Interface changes in an antibody Fv designed against a Brevibacterium DUF6941 protein

The target was a DUF6941 family protein from Brevibacterium, or possibly one domain of it. The site comprised several strands and their adjoining loops. All structures and binding effects described here were computed, and none was measured.

Target sequence: MAELDYAYLADYATVSEGKITAVGASFTHMFTPSLPSQSNFSIAGRIRVMEQENPPEISIDVRAEKSQQHMEINGQIHPSPASIVYDGKVGILFTLEVSMEMKHAELVTVDISLGGEKQRRLAFELTTQPREAEAN

Starting Fv: VH: EVQLVESGAEVKKPGASVKVSCKASGYTVNYDYFTWVRQAPGQGLEWMGWIYPKSGDTNYAQRLQGRVTMTTDTSTSTAYMELRSLRSDDTAVYYCARQIPLEGSLSFSGLDPWGQGTLVTVSS VL: DIQMTQSPSSLSASVGDRVTITCRASQSIGRYLNWYQQKPGKAPKLLISAASRLQSGVPSRFSGSGSGTDFTLTISSLQPDDFATYYCQQSYYYPTTFGQGTKLEIK

In silico complex, binder last:
């Protein structure tokens, strides 16, 4: 049975040579000085499948309800040639780049499914009020 | 040097079929997609579909579904595109091209290289 | 399917001119946008990948920019060899569709 080993949001992420390179990983907040704005981010993670098993279809559903934005993508991740087998499974790294127009400050949700079964919800809050800058 | 060489021009009547070949050299065929693109005279580029040689998996443009078959013969490093039930508006240059699946994503490279193109003329 | 719309469909320009061609996607495609040059009787040639990455052997007067839905191909100073038809293509997700093309003609 395929499983989602982990997933996170990043300002940018890509897979190269069997590794994820990520910038601003695992965030839960995004600041913009004004709206409407273009929000750019990545979803990154690892799927584990049995060595002899076909990888399942991954489904990614991104929603910003107040901004009336909805992105849904389904497909099979292109595996790295550098993947290895351990504990009878192969790890398949993935990244997906997302660019959405945001009209409102709101919670954005990302639902990840494998083979039609929901595995994980990620989320971040888009805000026009900087949190980190005020703390200094 | 990576090269794609296509079969020669063909003239067909409506209702017939055509099978265009695309022979690859200079890379390992199993790991990259053969993508087929056609171009009618004076018109733009139309994505027809692709095949992944390692698995044999295909995806076809919806308007061609049911009329097109893409196959590969990995022993000869050759891809084939067959279009059936030809109509006069199938007259076009048919290109094959390599498209690399980008690791860890659902996305692809640009098309590089391209075959030289195969003119298929459908006339009564 | 993701639809790609190029603008303008044709234009006339002189050697030395700065030219811009735009491409808009019907949904966000990140940076997965490619540009091709095609001359009559020839296969298309990949110029730019990933919106802005210039392919080997392509003159530096060509550049690309954009992300999301809006993309631009710029030729900073036209040369005689640049008169051709240009296509954008998204490669974010299949089917990897093309714009309708922009014909660049000598004035």
């Amino acid at each position: 049975m395929a499983e989602l080993d982990y997933a996170y949001l990043a300002d940018y992420a890509t897979v190269s040579e069997g590794k994820i390179t990520a910038v601003g990983a695992s965030f839960t907040h995004m600041f913009t000085p004004s709206l409407p704005s273009q929000s750019n981010f990545s979803i990154a993670g690892r799927i584990r499948v049995m060595e002899q098993e076909n990888p399942p279809e991954i489904s990614i559903d991104v929603r910003a309800e107040k901004s009336q934005q909805h992105m849904e993508i389904n497909g099979q991740i292109h595996p790295s040639p550098a993947s290895i087998v351990y504990d009878g499974k192969v790890g398949i790294l993935f990244t997906l780049e997302v660019s959405m127009e945001m009209k409102h400050a709101e919670l954005v949700t990302v639902d990840i499914s494998l083979g039609g079964e929901k595995q994980r919800r990620l989320a971040f809050e888009l805000t026009t009020q900087p949190r980190e800058a005020e703390a200094n | 040097e990576v090269q794609l060489v296509e079969s020669g021009a063909e003239v067909k009547k409506p209702g017939a079929s055509v099978k265009v070949s695309c022979k690859a050299s200079g890379y390992t065929v199993n790991y990259d997609y053969f993508t087929w693109v056609r171009q009618a005279p004076g018109q733009g580029l139309e994505w027809m579909g692709w095949i992944y040689p390692k698995s044999g998996d295909t995806n076809y443009a919806q308007r061609l579904q049911g009329r097109v078959t893409m196959t590969t013969d990995t022993s000869t490093s050759t891809a084939y595109m067959e279009l059936r039930s030809l109509r006069s508006d199938d007259t076009a240059v048919y290109y094959c091209a390599r498209q690399i699946p980008l690791e860890g994503s659902l996305s692809f490279s640009g098309l590089d290289p391209w075959g030289q193109g195969t003119l298929v003329t459908v006339s009564s | 399917d993701i639809q790609m719309t190029q603008s303008p469909s044709s234009l006339s320009a002189s050697v030395g001119d700065r030219v811009t061609i735009t491409c808009r996607a019907s949904q966000s495609i990140g940076r997965y946008l490619n540009w091709y040059q095609q001359k009559p009787g020839k296969a298309p040639k990949l110029l730019i990948s990933a919106a802005s990455r210039l392919q080997s052997g392509v003159p530096s007067r060509f550049s690309g920019s954009g992300s999301g839905t809006d993309f631009t191909l710029t030729i900073s100073s036209l040369q005689p060899d640049d008169f051709a038809t240009y296509y954008c293509q998204q490669s974010y997700y299949y089917p990897t569709t093309f714009g309708q093309g922009t014909k660049l003609e000598i004035k």

Binder residues are marked HC (heavy chain) or LC (light chain) and numbered sequentially along each chain; unmarked residues belong to the target. Initially, the third HC loop reached target Val15 to Gly18, Ile73 to Ser80 and Thr95, while the LC loops lay around Met71 to Asn74 and Leu96 to Ser99. Each round altered the working design, the best one up to that point.

In round 1, the variant with HC glycine 104 to aspartate and LC tyrosine 93 to lysine was predicted to be a far weaker binder. HC Gly104 had formed backbone hydrogen bonds with target His78 and Thr95, and LC Tyr93 had bonded to the Asn74 backbone. Both replacements only grazed the target, and the pose shifted. Aspartate may have fitted poorly beside hydrophobic Val15, Ile77 and Leu93.

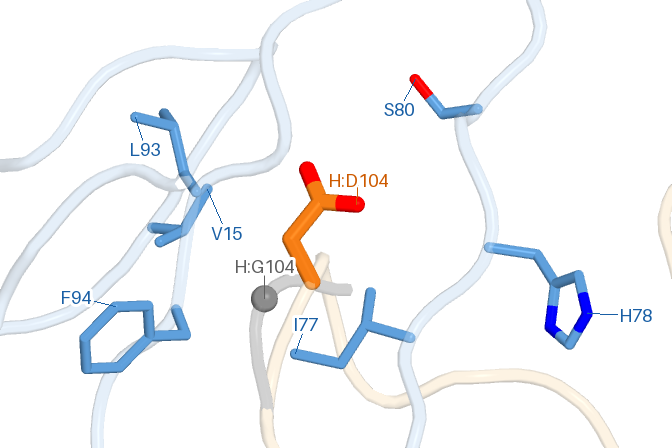
HC glycine 104 to aspartate near target Val15, Ile77 and His78, with the old residue gray, the new orange and target residues blue. Only one of the repeated predictions is pictured each time, with dashes for its possible hydrogen bonds; a bond that most other predictions lack is treated as absent in the text.

With round 2's LC serine 28 to leucine and LC tyrosine 93 to leucine included, the binder was expected to track the working design closely. LC Leu28 gave up a hydrogen bond to the Ser99 backbone but rested against Gln38 and Ser99 to Glu101, while LC Leu93 met Ile73 instead of Asn74. New packing in a shifted pose may have offset the lost bonds. Neither swap was kept.

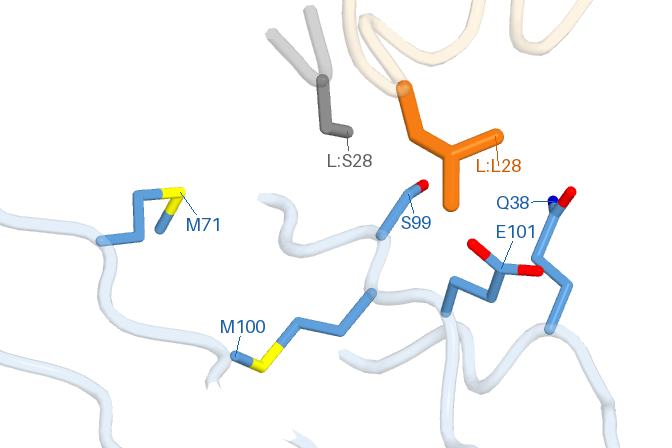
LC serine 28 to leucine near target Gln38, Ser99 and Met100.

In round 3, HC glutamate 103 to serine and HC serine 105 to methionine lowered predicted binding. The glutamate had lain against Val15 and Ser16 and bonded to the backbone of Glu17 and Gly18; its replacement bonded to Thr95 instead. HC Met105 reached Ile58 and Ile77, but the pose moved, and HC positions 104 and 105 lost their backbone pairing with the target.

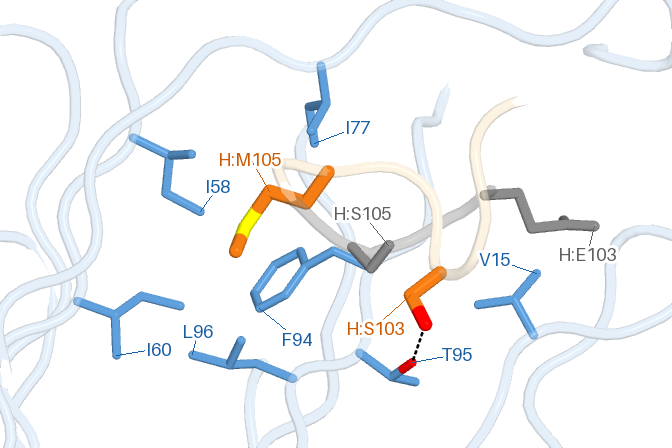
HC glutamate 103 to serine and serine 105 to methionine near target Ile58, Ile77 and Thr95, with the old binder laid onto the new pose.

The round 4 variant, HC leucine 106 to alanine with LC tyrosine 93 to arginine, was modelled as a much weaker binder. It could not be placed reliably, so its contacts were unknown. The leucine had covered Ile73 and Gly75 to Ile77, a largely nonpolar patch that alanine was probably too short to fill, though the arginine may also have contributed.

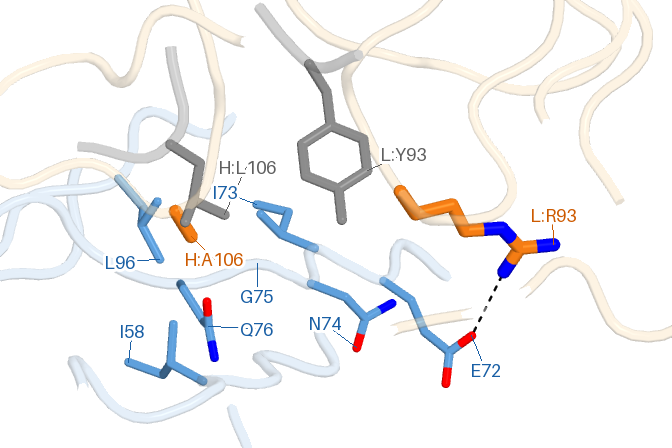
HC leucine 106 to alanine and LC tyrosine 93 to arginine near target Ile73, Asn74 and Gly75.

With LC arginine 31 to asparagine and LC tyrosine 94 to glutamate, the round 5 binder was expected to outbind the working design. The arginine had only brushed Glu97, and neither new residue held a steady contact, so direct contacts did not explain the gain. Elsewhere, LC Tyr32 gained a hydrogen bond to Glu97 and HC Tyr52 met Pro79. Both swaps were carried forward.

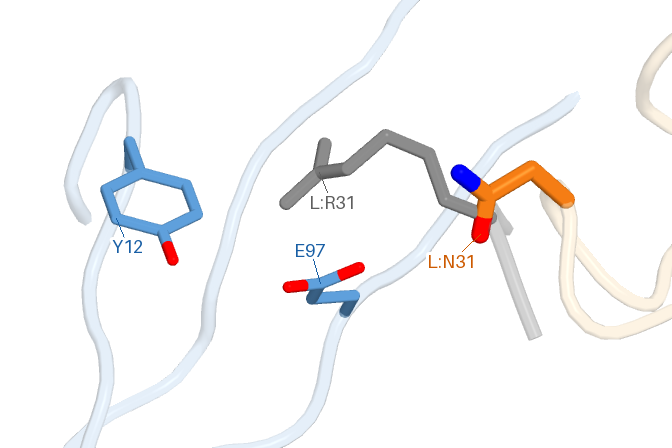
LC arginine 31 to asparagine near target Tyr12 and Glu97.

In round 6, HC leucine 102 to isoleucine and HC leucine 106 to isoleucine kept predicted binding steady. HC position 102 still only skimmed His78. HC Ile106 retained contact with Gly75 to Ile77 and Leu96 and added Ile73, suggesting that this patch accepted either aliphatic shape. The working design stayed unchanged.

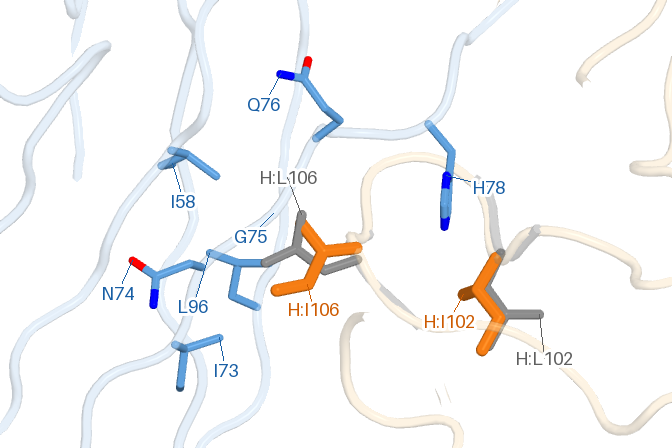
HC leucines 102 and 106 to isoleucine near target Ile73, His78 and Leu96.

Round 7's variant, HC serine 105 to glycine with HC leucine 106 to aspartate, was computed to be a far weaker binder. No dependable pose emerged. The serine had paired with the His78 backbone, and the leucine had lain against Ile77 and Leu96. Burying a carboxylate there was probably costly, and glycine may have loosened the loop.

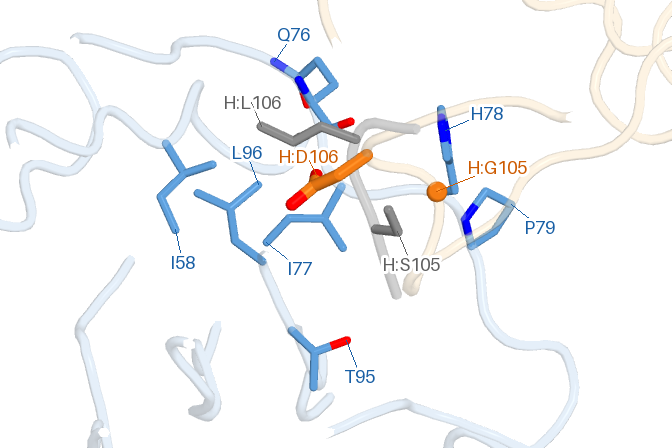
HC serine 105 to glycine and leucine 106 to aspartate, laid onto the earlier pose near target Ile77, His78 and Leu96.

Carrying HC proline 101 to aspartate and LC serine 28 to tyrosine, the round 8 binder was predicted to underperform the working design by a wide margin. The proline had rested on His78 and the serine had bonded to the Ser99 backbone, whereas the variant's placement was uncertain. Lost loop rigidity, added charge or the tyrosine's bulk could each have been responsible.

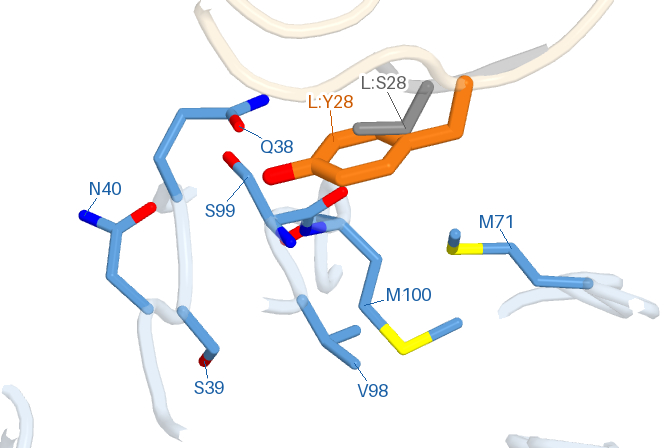
LC serine 28 to tyrosine, laid onto the earlier pose near target Gln38, Met71 and Ser99.

In round 9, HC glycine 104 to phenylalanine and LC tyrosine 92 to lysine sharply lowered modelled binding and left no trustworthy pose. The glycine's close backbone approach to His78 and Thr95 probably allowed little room for a ring. LC Tyr92 had covered Met71, Ile73 and Leu96, a hydrophobic cluster unlikely to welcome lysine's charge.

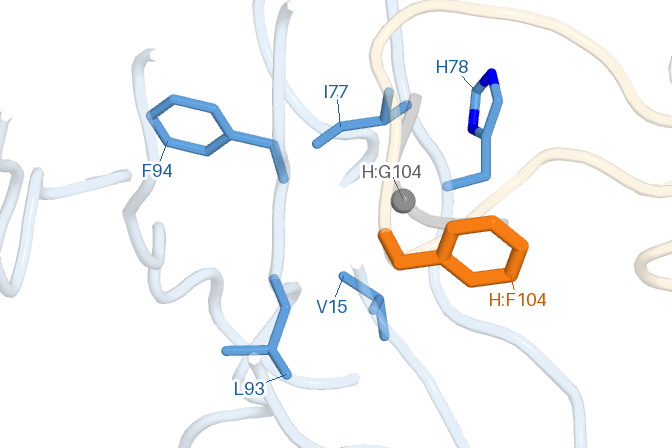
HC glycine 104 to phenylalanine near target Val15, Ile77 and Leu93.

The round 10 variant, HC phenylalanine 108 to arginine with LC glycine 30 to serine, was predicted to be a stronger binder. HC Arg108 exchanged packing against His78 for a hydrogen bond to the Gln76 backbone. LC Ser30 bonded to Glu97, whereas the glycine had merely grazed Ser99. The pose shifted, bringing HC Tyr33, HC Trp50 and HC Tyr52 onto His78 as HC Pro101 left it. Either new hydrogen-bond donor may have helped, and both swaps were kept.

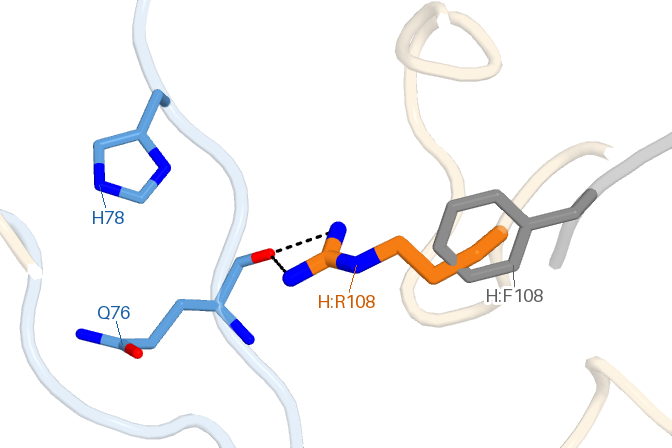
HC phenylalanine 108 to arginine near target Gln76 and His78.

With HC leucine 106 to isoleucine and LC tyrosine 92 to phenylalanine included, the round 11 binder was expected to outbind the working design. HC position 106 kept Ile60 but left Ile58, Ile73, Gly75 and Ile77 for Phe94 to Leu96, pairing with the Thr95 backbone. LC Phe92 lost the tyrosine's bond to the Glu97 backbone but still covered the hydrophobic cluster, and LC Ser30 gained bonds to the backbone of Glu97 and Ser99. The same isoleucine had been part of a neutral pair in round 6, so its own contribution remained unclear. Both swaps were carried forward.

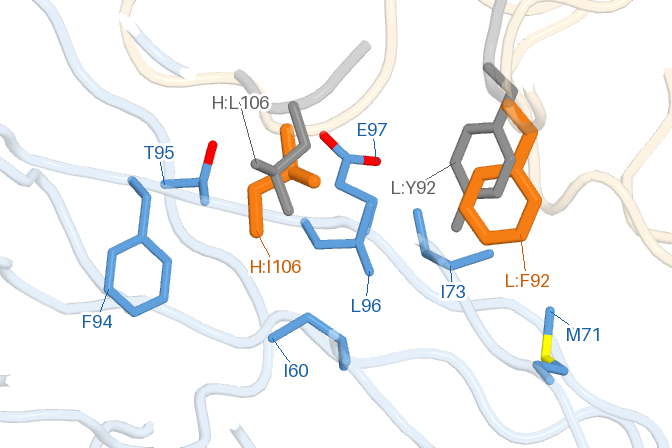
HC leucine 106 to isoleucine and LC tyrosine 92 to phenylalanine near target Ile60, Met71, Thr95 and Leu96.

In round 12, HC tyrosine 31 to isoleucine and LC tyrosine 93 to tryptophan greatly lowered predicted binding. HC Tyr31 had lain against Ser80 and Pro81, and LC Tyr93 against Ile73; the variant had no reliable placement. Losing a ring beside the proline, or crowding Ile73 with a larger one, may have been the cause.

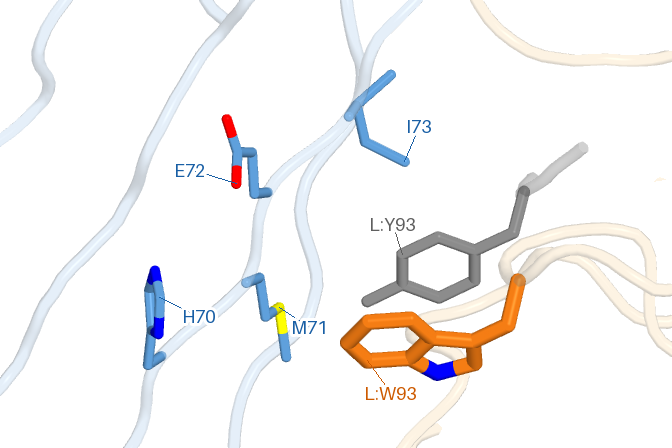
LC tyrosine 93 to tryptophan near target Met71, Glu72 and Ile73.

Round 13's variant, HC glutamate 103 to leucine with HC serine 107 to tyrosine, was modelled as a far weaker binder. Leucine still touched Val15 but had no carboxylate to accept hydrogen bonds from the backbone of Glu17 and Gly18. The tyrosine settled against Ile73, which the serine had only skimmed, while HC Arg108 and LC Ser28 lost their bonds to the target backbone.

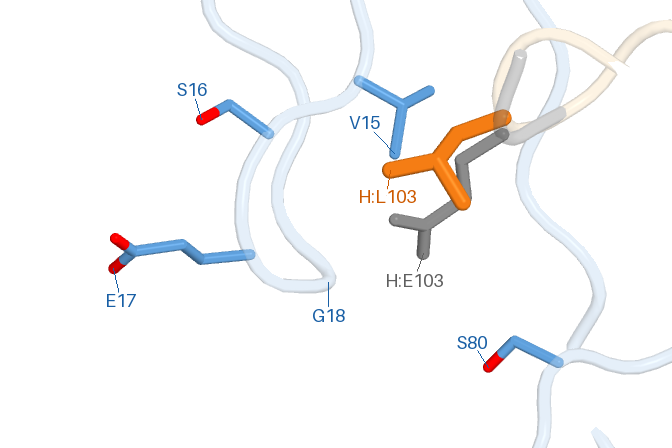
HC glutamate 103 to leucine near target Val15, Glu17 and Gly18.

Given HC serine 55 to histidine and HC serine 105 to threonine, the round 14 binder was expected to fall far short of the working design. The histidine traded a hydrogen bond to His78 for packing against His78 and Pro79. The threonine, like the serine before it, hardly met Ile77 and Thr95, and HC Ile106 lost Leu96. These modest changes did not account for so large a drop.

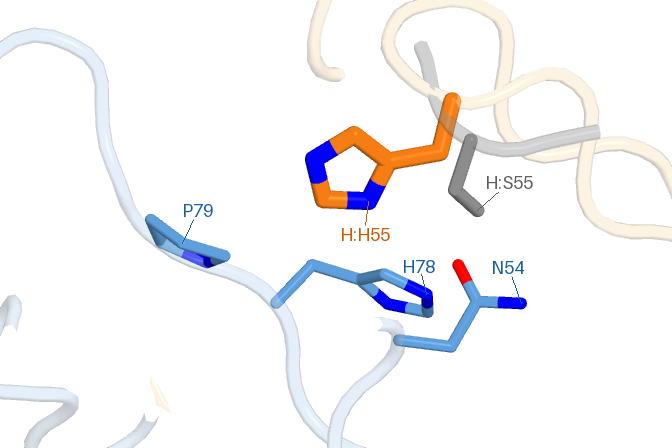
HC serine 55 to histidine near target Asn54, His78 and Pro79.

In round 15, HC tyrosine 33 to isoleucine and HC tyrosine 52 to phenylalanine left computed binding about level. HC Ile33 lost hydrogen bonds to His78 and the Gln76 backbone, and HC Phe52 stayed on His78 without bonding to the Pro79 backbone. Those bonds seemed dispensable, or were offset by HC Tyr31 reaching Pro79. Neither swap was adopted.

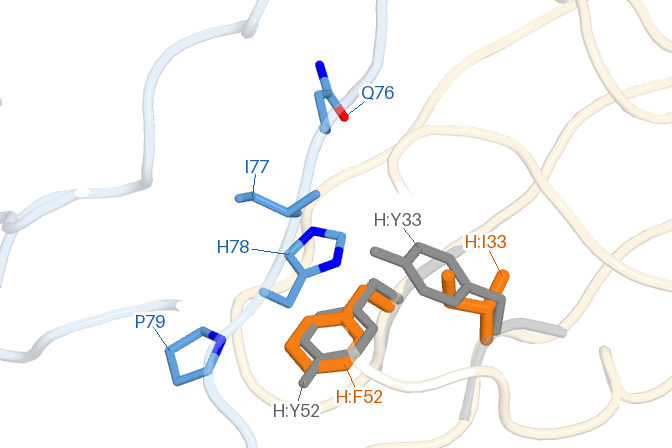
HC tyrosine 33 to isoleucine and tyrosine 52 to phenylalanine near target Gln76, His78 and Pro79.

The round 16 variant, HC glutamate 103 to isoleucine with LC serine 30 to leucine, was predicted to be a much weaker binder, and its pose was unresolved. The glutamate had bonded to the target backbone at Glu17 and Gly18, and the serine at Glu97 and Ser99. Aliphatic side chains presumably could replace neither anchor.

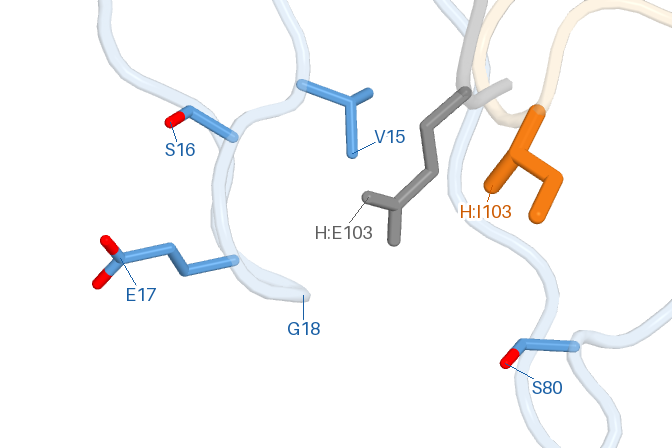
HC glutamate 103 to isoleucine near target Val15, Glu17 and Gly18.

The best design overall came from round 11 and was predicted to bind far better than the start. It carried HC Ile106 and HC Arg108, with LC Ser30, LC Asn31, LC Phe92 and LC Glu94.

Final Fv: VH: EVQLVESGAEVKKPGASVKVSCKASGYTVNYDYFTWVRQAPGQGLEWMGWIYPKSGDTNYAQRLQGRVTMTTDTSTSTAYMELRSLRSDDTAVYYCARQIPLEGSISRSGLDPWGQGTLVTVSS VL: DIQMTQSPSSLSASVGDRVTITCRASQSISNYLNWYQQKPGKAPKLLISAASRLQSGVPSRFSGSGSGTDFTLTISSLQPDDFATYYCQQSFYEPTTFGQGTKLEIK

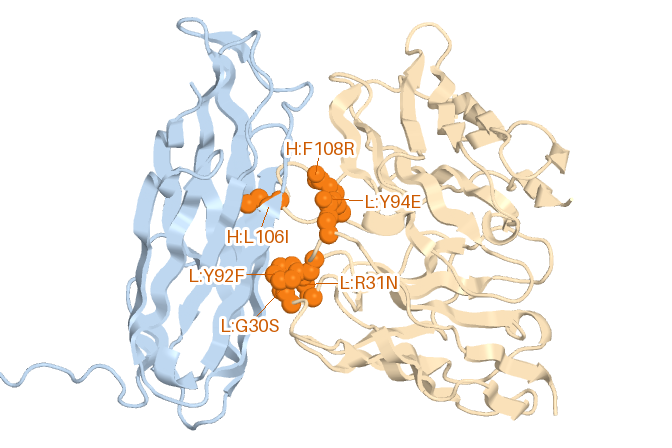
The final complex, with the target pale blue, the binder pale orange and side chains that differ from the start as orange spheres.

Because swaps came in pairs, preferences at single positions were inferred. In the third HC loop, the predictions favored glutamate at 103 for the backbone of target Glu17 and Gly18, glycine at 104 for a close approach to Thr95, serine at 105, leucine or isoleucine at 106 for the hydrophobic strand surface, and arginine at 108 for the Gln76 backbone. In the LC, they favored an aromatic ring at 92 over Met71, Ile73 and Leu96, and small polar residues at 30 and 31 along Glu97 to Ser99. HC positions 33 and 52, around His78, tolerated losing their hydroxyls. The predictions argued against charge or bulk at HC 104, a short or charged residue at HC 106, positive charge at LC 92 or 93, and nonpolar replacements for HC Glu103 or LC Ser30.